Shaping a nanobody against a DUF3168 domain-containing protein

The surface this nanobody covers is a stretch of helix and neighboring loops on a DUF3168 domain-containing protein from Streptosporangiaceae. Much of it is alanine, glycine and proline, with a few charged side chains among them.

Target sequence: MSHIADADPIPAAIAHLSADPELTAKLGGPGRVGAAHRPPYPRLRVRPAVGGTEDLRTHRVGVPLRLEALDSLERPVGEERLKRIIHLALAVLAALPEIPLEPGEPIITEVTSSGGGPVPEADGRLRWIGNALIAAHPG

Starting nanobody: QLQLVESGGGLVQAGGSLRLSCTASGSFLAMGWFRQGPGKEREFVAVINVKGGSTYYVDSVKGRFTISRDNAKNTLYLQMNSLKSEDTAVYYCAAMTPRDPNYVYWGKGTRVTVSS

The two are predicted to dock like this:
Amino acid sequence: MSHIADADPIPAAIAHLSADPELTAKLGGPGRVGAAHRPPYPRLRVRPAVGGTEDLRTHRVGVPLRLEALDSLERPVGEERLKRIIHLALAVLAALPEIPLEPGEPIITEVTSSGGGPVPEADGRLRWIGNALIAAHPG
Amino acid sequence: QLQLVESGGGLVQAGGSLRLSCTASGSFLAMGWFRQGPGKEREFVAVINVKGGSTYYVDSVKGRFTISRDNAKNTLYLQMNSLKSEDTAVYYCAAMTPRDPNYVYWGKGTRVTVSS
């Protein structure tokens, strides 16, 4: 039976972001999408943001995601490339409702997105922020 | 443990062609080719998204190299045409699985030498 825990779209989002060839190339290599904030950089950090919704009766969720293109301090790739990484990532997420489901994946019904822009970290590392809201329910 | 085995490297004259192969078992999100030339860092060459078949290439090989996959044989290919001396490198197969997309499996590499 469906369960609201089966509505979580985050693993599917990370898998599809990780498999995108152009995003992989702009990140400089595979394995650079996930929750981690550590080398190698640049990387795309994906985490849930505050303010999501859960309907326990229907098992429908609205999951806000914060996307961060994190630059290297040692060899920065620069603002333009970080912006491109976010642009590609948001495009991948926007296509999710139209992609055929795999067994065990949630149904993603809508993705809306907005860009945030450049934000420096306390140590001077540049990052570029994007935001997405993913609506999903169990498959 | 997943293992990637490359083959097809060798010595070739400029303008020639080679076809690299990479065999592996298992389910993949994406597979690709990377290369490391003498004194250089490993660089991206081409990647294919396994499910959709979309591809992306580094600019220096566009129009000359073609990545493809035979799903029945679970084999990744790189057709390299119009080879140039700057294509001389060790070529590595790479793959990511759905279970752990943060972990990248690498092959041992196959050497391509392009003589002028």

All structures and binding outcomes here come from computation, not experiment. Residues are numbered sequentially along each chain, without an antibody numbering scheme. Each variant is compared with the baseline, the best design so far, which is initially the starting nanobody.

The first variant is N49→I, in the binder's second binding loop, CDR2. N49 rests against target A19 and P21 and hydrogen bonds to the A19 backbone. Predicted affinity falls sharply, and the substitution is dropped. No reliable bound arrangement emerges, but a branched, nonpolar side chain may be a poor match for exposed backbone.

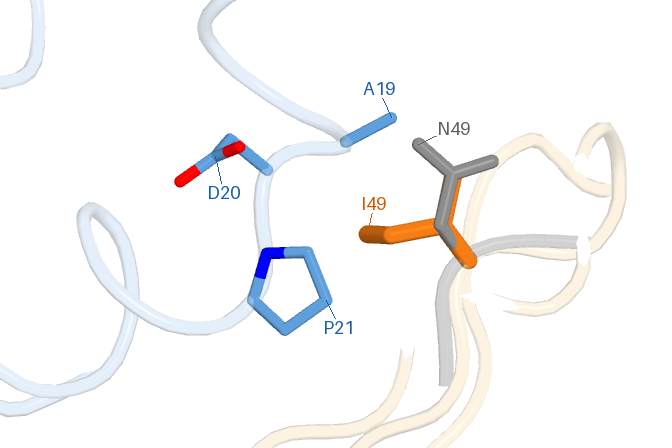
N49→I overlaid on the baseline pose near target A19, D20 and P21, with the old side chain gray, the new one orange and target residues blue. Here and below, any dashes link polar atoms that lie close in one sampled model; a bond that most other predictions lack is treated as absent in the text.

N49→Y puts an aromatic ring at the same contact with target A19 and P21. Predicted affinity is much lower, so N49 stays. The binder's placement is uncertain. Tyrosine can hydrogen bond, but its hydroxyl probably lies too far out to stand in for the compact amide.

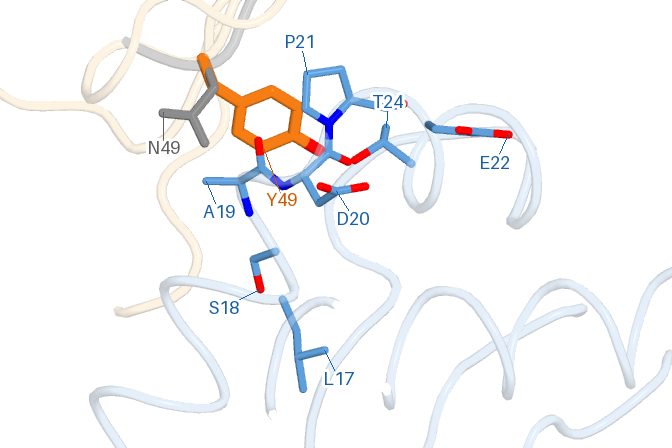
N49→Y overlaid on the baseline pose, with target residues including A19, P21 and T24.

In the third binding loop, CDR3, V104→I enlarges a binder valine that leans on target P30. The result is a large drop in predicted affinity, and valine is retained. Without a dependable model of the complex, crowding by the extra carbon is only a guess.

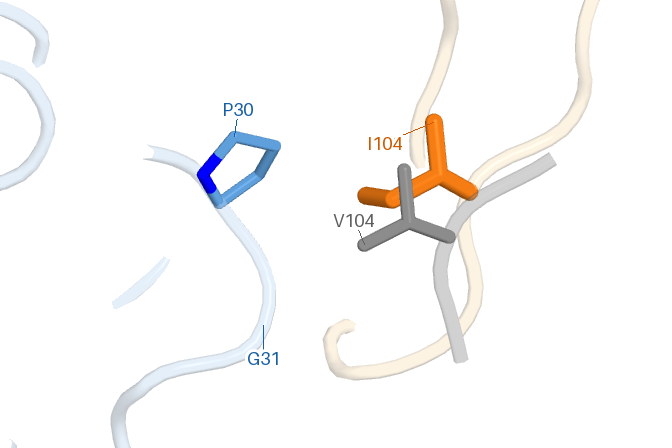
V104→I beside target P30 and G31.

V104→W gives the same P30 contact a broad ring system. Predicted affinity again falls steeply, leaving the baseline as it is. The variant cannot be placed with confidence. Aromatic rings often stack well on proline, but this position may have little room beyond what valine fills.

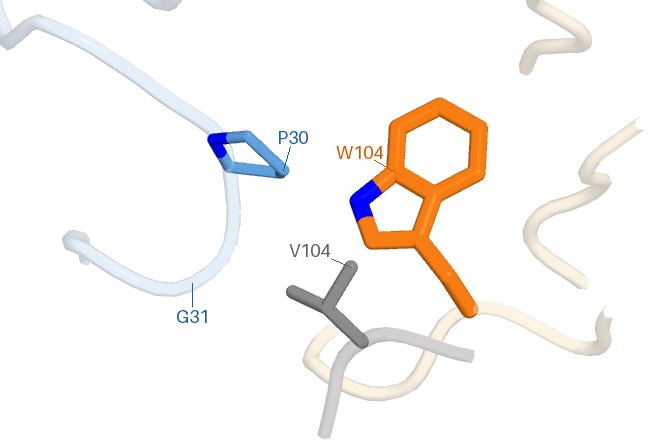
V104→W beside target P30 and G31.

L29→I + N49→S changes two binder loops. L29, in CDR1, touches target A15, while N49 meets A19 and P21. Predicted affinity is lower, and neither substitution is kept. There are no trustworthy new contacts to inspect, and this pair alone cannot separate the effect of reshaping one side chain from that of shortening the other.

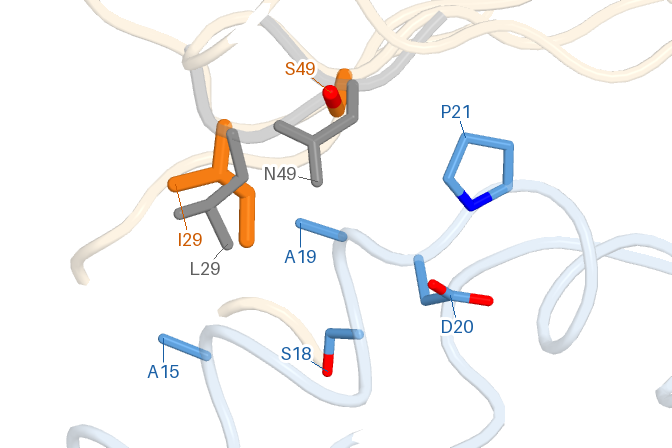
L29→I + N49→S with target A15, S18, A19, D20 and P21.

S54→V replaces a CDR2 serine that only grazes target P21. Predicted affinity falls a long way, so serine remains. The variant has no well-defined pose, and the faint original contact does not explain so large a loss.

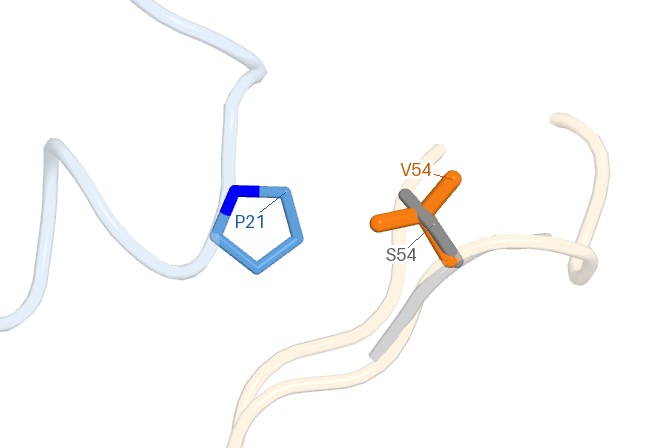
S54→V overlaid on the baseline pose near target P21.

L29→F exchanges the binder leucine lying against target A15 for an aromatic residue. This lowers predicted affinity, and leucine stays. The bound geometry is unresolved, though a rigid ring may settle against the helix less easily than leucine does.

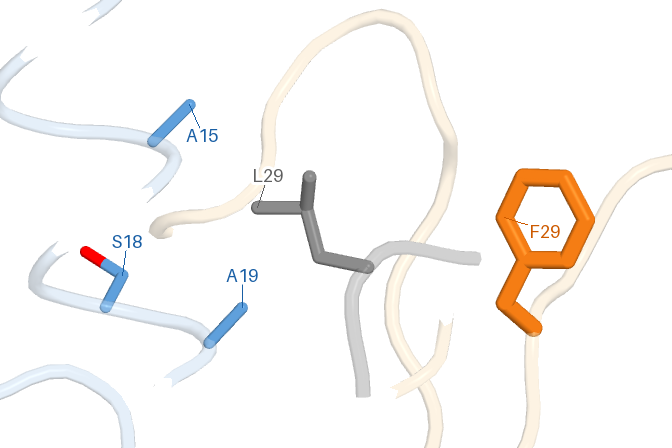
L29→F overlaid on the baseline pose near target A15, S18 and A19.

P101→I alters a CDR3 proline in light contact with target I14, S18 and G31. Predicted affinity is far lower, and the variant is set aside. No convincing complex is predicted. Because proline restricts its own backbone, its value here may lie in holding the loop's shape.

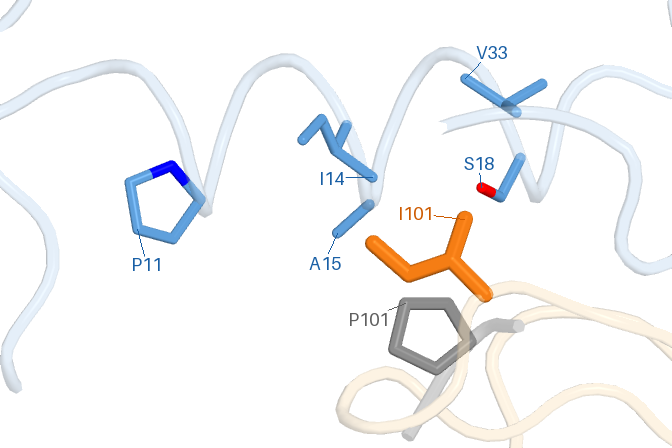
P101→I overlaid on the baseline pose near target P11, I14, A15, S18 and V33.

N49→S now appears alone, shortening the binder residue that meets target A19 and P21. Predicted affinity falls heavily, and N49 is retained. The pose is uncertain, but polarity alone seems insufficient to replace asparagine's reach and shape. The earlier pair loses less, hinting that L29→I softens the damage in that setting.

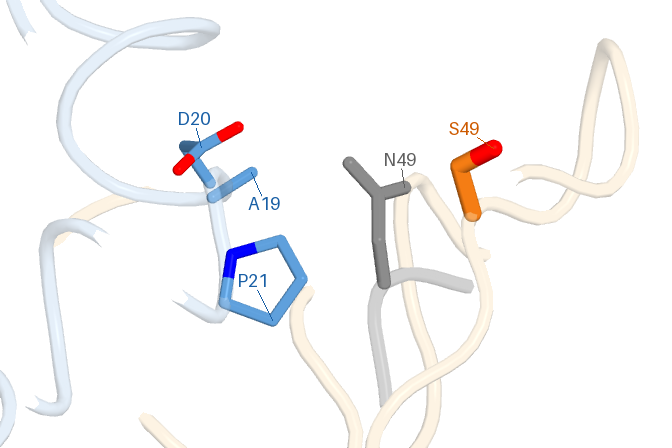
N49→S beside target A19, D20 and P21.

N102→S shortens a CDR3 asparagine that brushes target G31, V33, G34 and R43. Predicted affinity rises greatly, and this variant becomes the baseline. S102 keeps only glancing contact with G31 and V33, so new contacts do not account for the gain. The smaller residue may relieve an awkward fit or let the loop settle more comfortably.

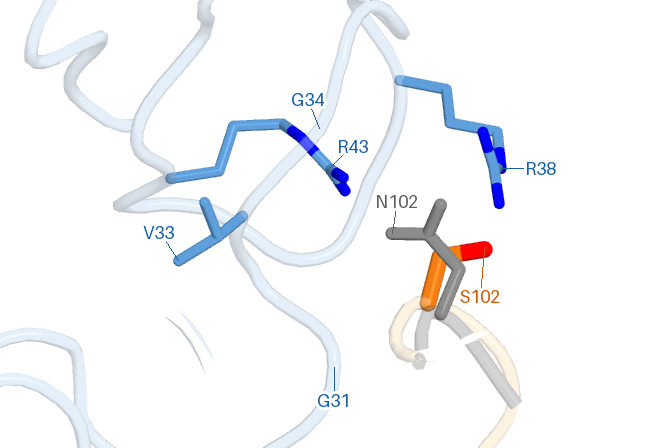
N102→S with target G31, V33, G34, R38 and R43.

On that baseline, M96→I changes a CDR3 methionine lying against target S18 and P30. Predicted affinity is higher, and I96 is carried forward. Isoleucine holds the S18 contact but gives up P30. One plausible reason for the gain is that a shorter, branched side chain has less flexibility to lose on binding.

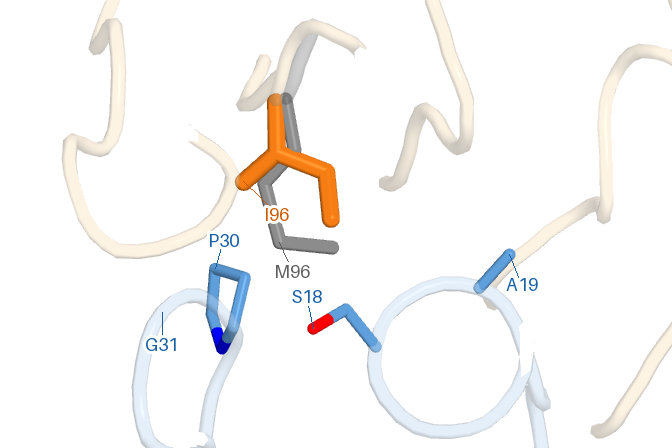
M96→I with target S18, A19, P30 and G31.

V47→F + I96→W brings in two aromatic residues. Binder V47, at the edge of CDR2, touches target P21, and I96 touches S18. Predicted affinity drops sharply, and the pair is discarded. The binder has no reliable placement. Excess bulk is a reasonable suspicion, though this variant cannot show which ring is responsible.

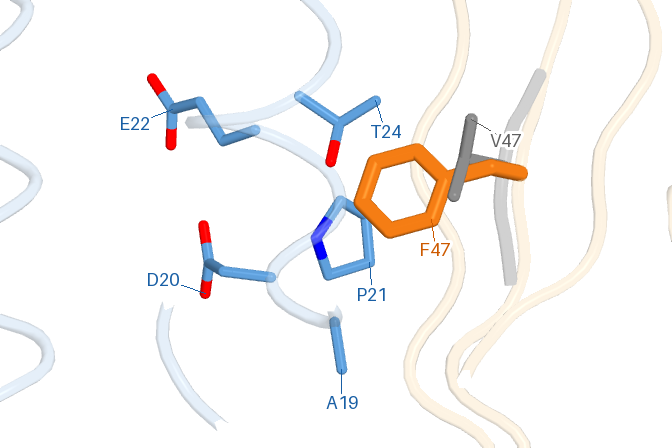
V47→F from the paired variant, overlaid on the baseline pose near target A19, D20, P21, E22 and T24.

G52→T + A94→V combines a CDR2 position that has no consistent target contact with one at the base of CDR3 that just reaches target P30. Predicted affinity rises, and both substitutions join the baseline. V94 now packs against P30, binder I96 also reaches P30, and binder V47 adds target T24. T52 still makes no lasting contact. Fuller packing around the proline is an attractive explanation, but threonine could contribute through loop shape, and neither substitution is tested alone.

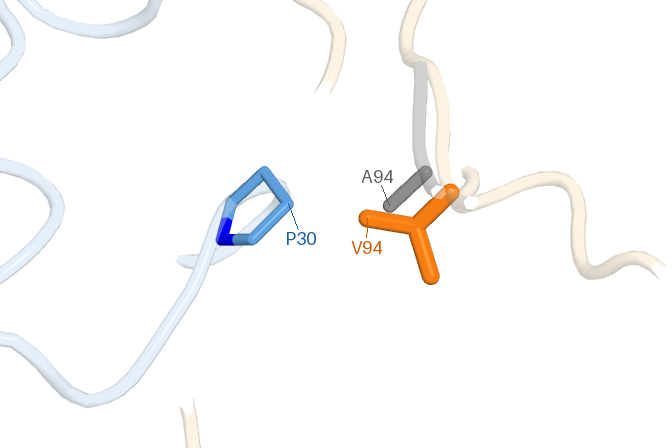
A94→V from the paired variant, beside target P30.

V47→F by itself enlarges the binder valine that now touches target P21 and T24. Predicted affinity is essentially unchanged, so the baseline keeps valine. F47 holds both contacts and extends to P30, while binder L29 and A30 gain target A19 and binder P101 gains S18. In exchange, N49 loses its backbone hydrogen bond, and V94 and I96 come away from P30. The gains and losses appear to cancel. This also points to I96→W as the likelier problem in the earlier pair, although the baseline has since changed.

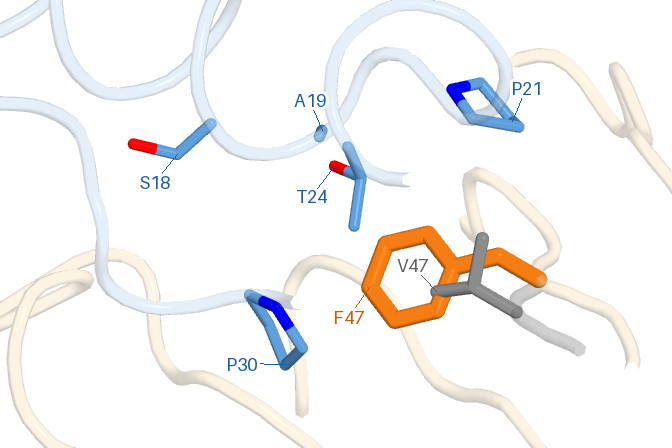
V47→F with target S18, A19, P21, T24 and P30.

K51→P replaces a CDR2 lysine that hydrogen bonds to the backbone of target P100 and lies against E102, forming a salt bridge with it. Predicted affinity holds about level, and K51 stays. Proline has no persistent target contact. Elsewhere, binder L29 gains target A19 and binder F44 gains G28, while V104 loses P30. The lysine's polar contacts may be worth little in competition with water, or the shifted packing may compensate for them.

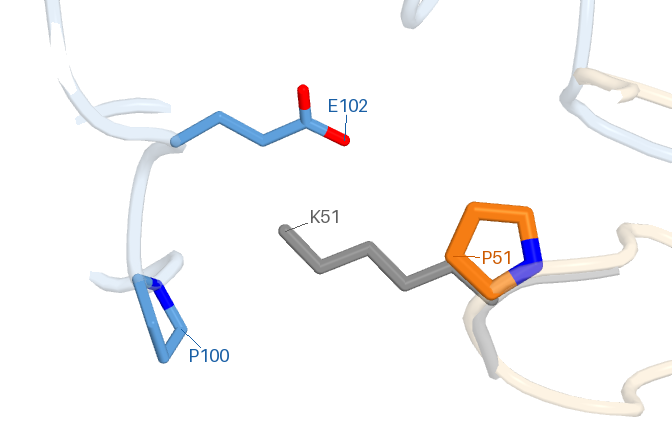
K51→P near target P100 and E102.

N49→G + K51→V changes both the binder asparagine on target A19 and P21 and the lysine on target P100 and E102. Predicted affinity is much lower, and neither is adopted. G49 only skims A19 and P21, V51 hardly reaches E102, and their hydrogen bonds and the salt bridge are gone. Earlier variants make the loss of N49 the likelier cause, but the pair does not isolate it.

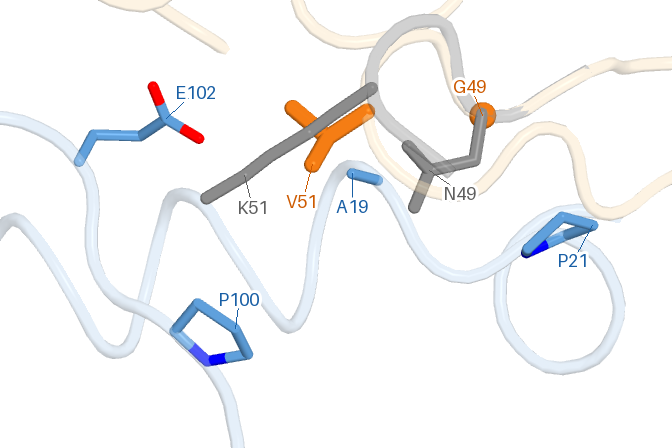
N49→G + K51→V with target A19, P21, P100 and E102.

The best design overall carries G52→T + A94→V + M96→I + N102→S. Its predicted affinity is far higher than the starting nanobody's, and its interface is modelled with confidence.

Final nanobody: QLQLVESGGGLVQAGGSLRLSCTASGSFLAMGWFRQGPGKEREFVAVINVKTGSTYYVDSVKGRFTISRDNAKNTLYLQMNSLKSEDTAVYYCVAITPRDPSYVYWGKGTRVTVSS

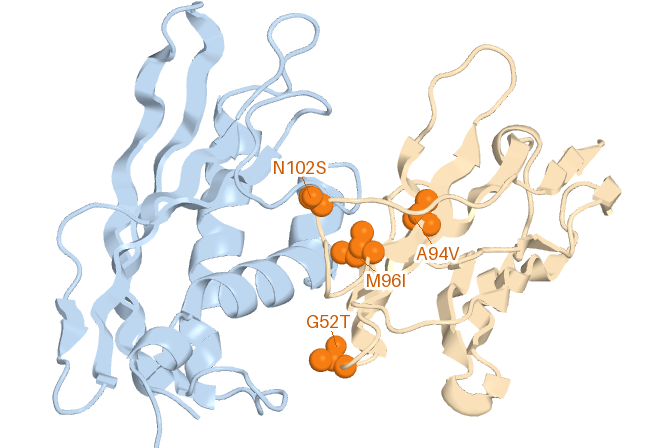
The final complex, with the target pale blue, the binder pale orange and the side chains that differ from the start shown as orange spheres.

The predictions favor a binder that fits closely around two target prolines. Around P21, binder V47, N49 and Y56 cover the helical surface, flanked by L29 on target A15 and F44 on A25. Position 49 prefers asparagine to every replacement tried, probably for its shape and polarity together, since its hydrogen bond can be lost without a net penalty when other contacts grow. Around target P30, binder F34, V94, I96 and V104 supply nonpolar packing, with modest, branched side chains favored at the three CDR3 positions.

Where contact is light, the predictions favor serine at binder positions 102 and 54 and proline at 101, so a faint contact is no sign that a position is free to change. There is more latitude at 47, which accepts phenylalanine, and at 51, where proline does about as well as the salt-bridging lysine. The changes to avoid, by these predictions, are replacing N49, enlarging V104, putting valine at 54 or isoleucine at 101, and adding aromatic bulk at 29 or, probably, at 96.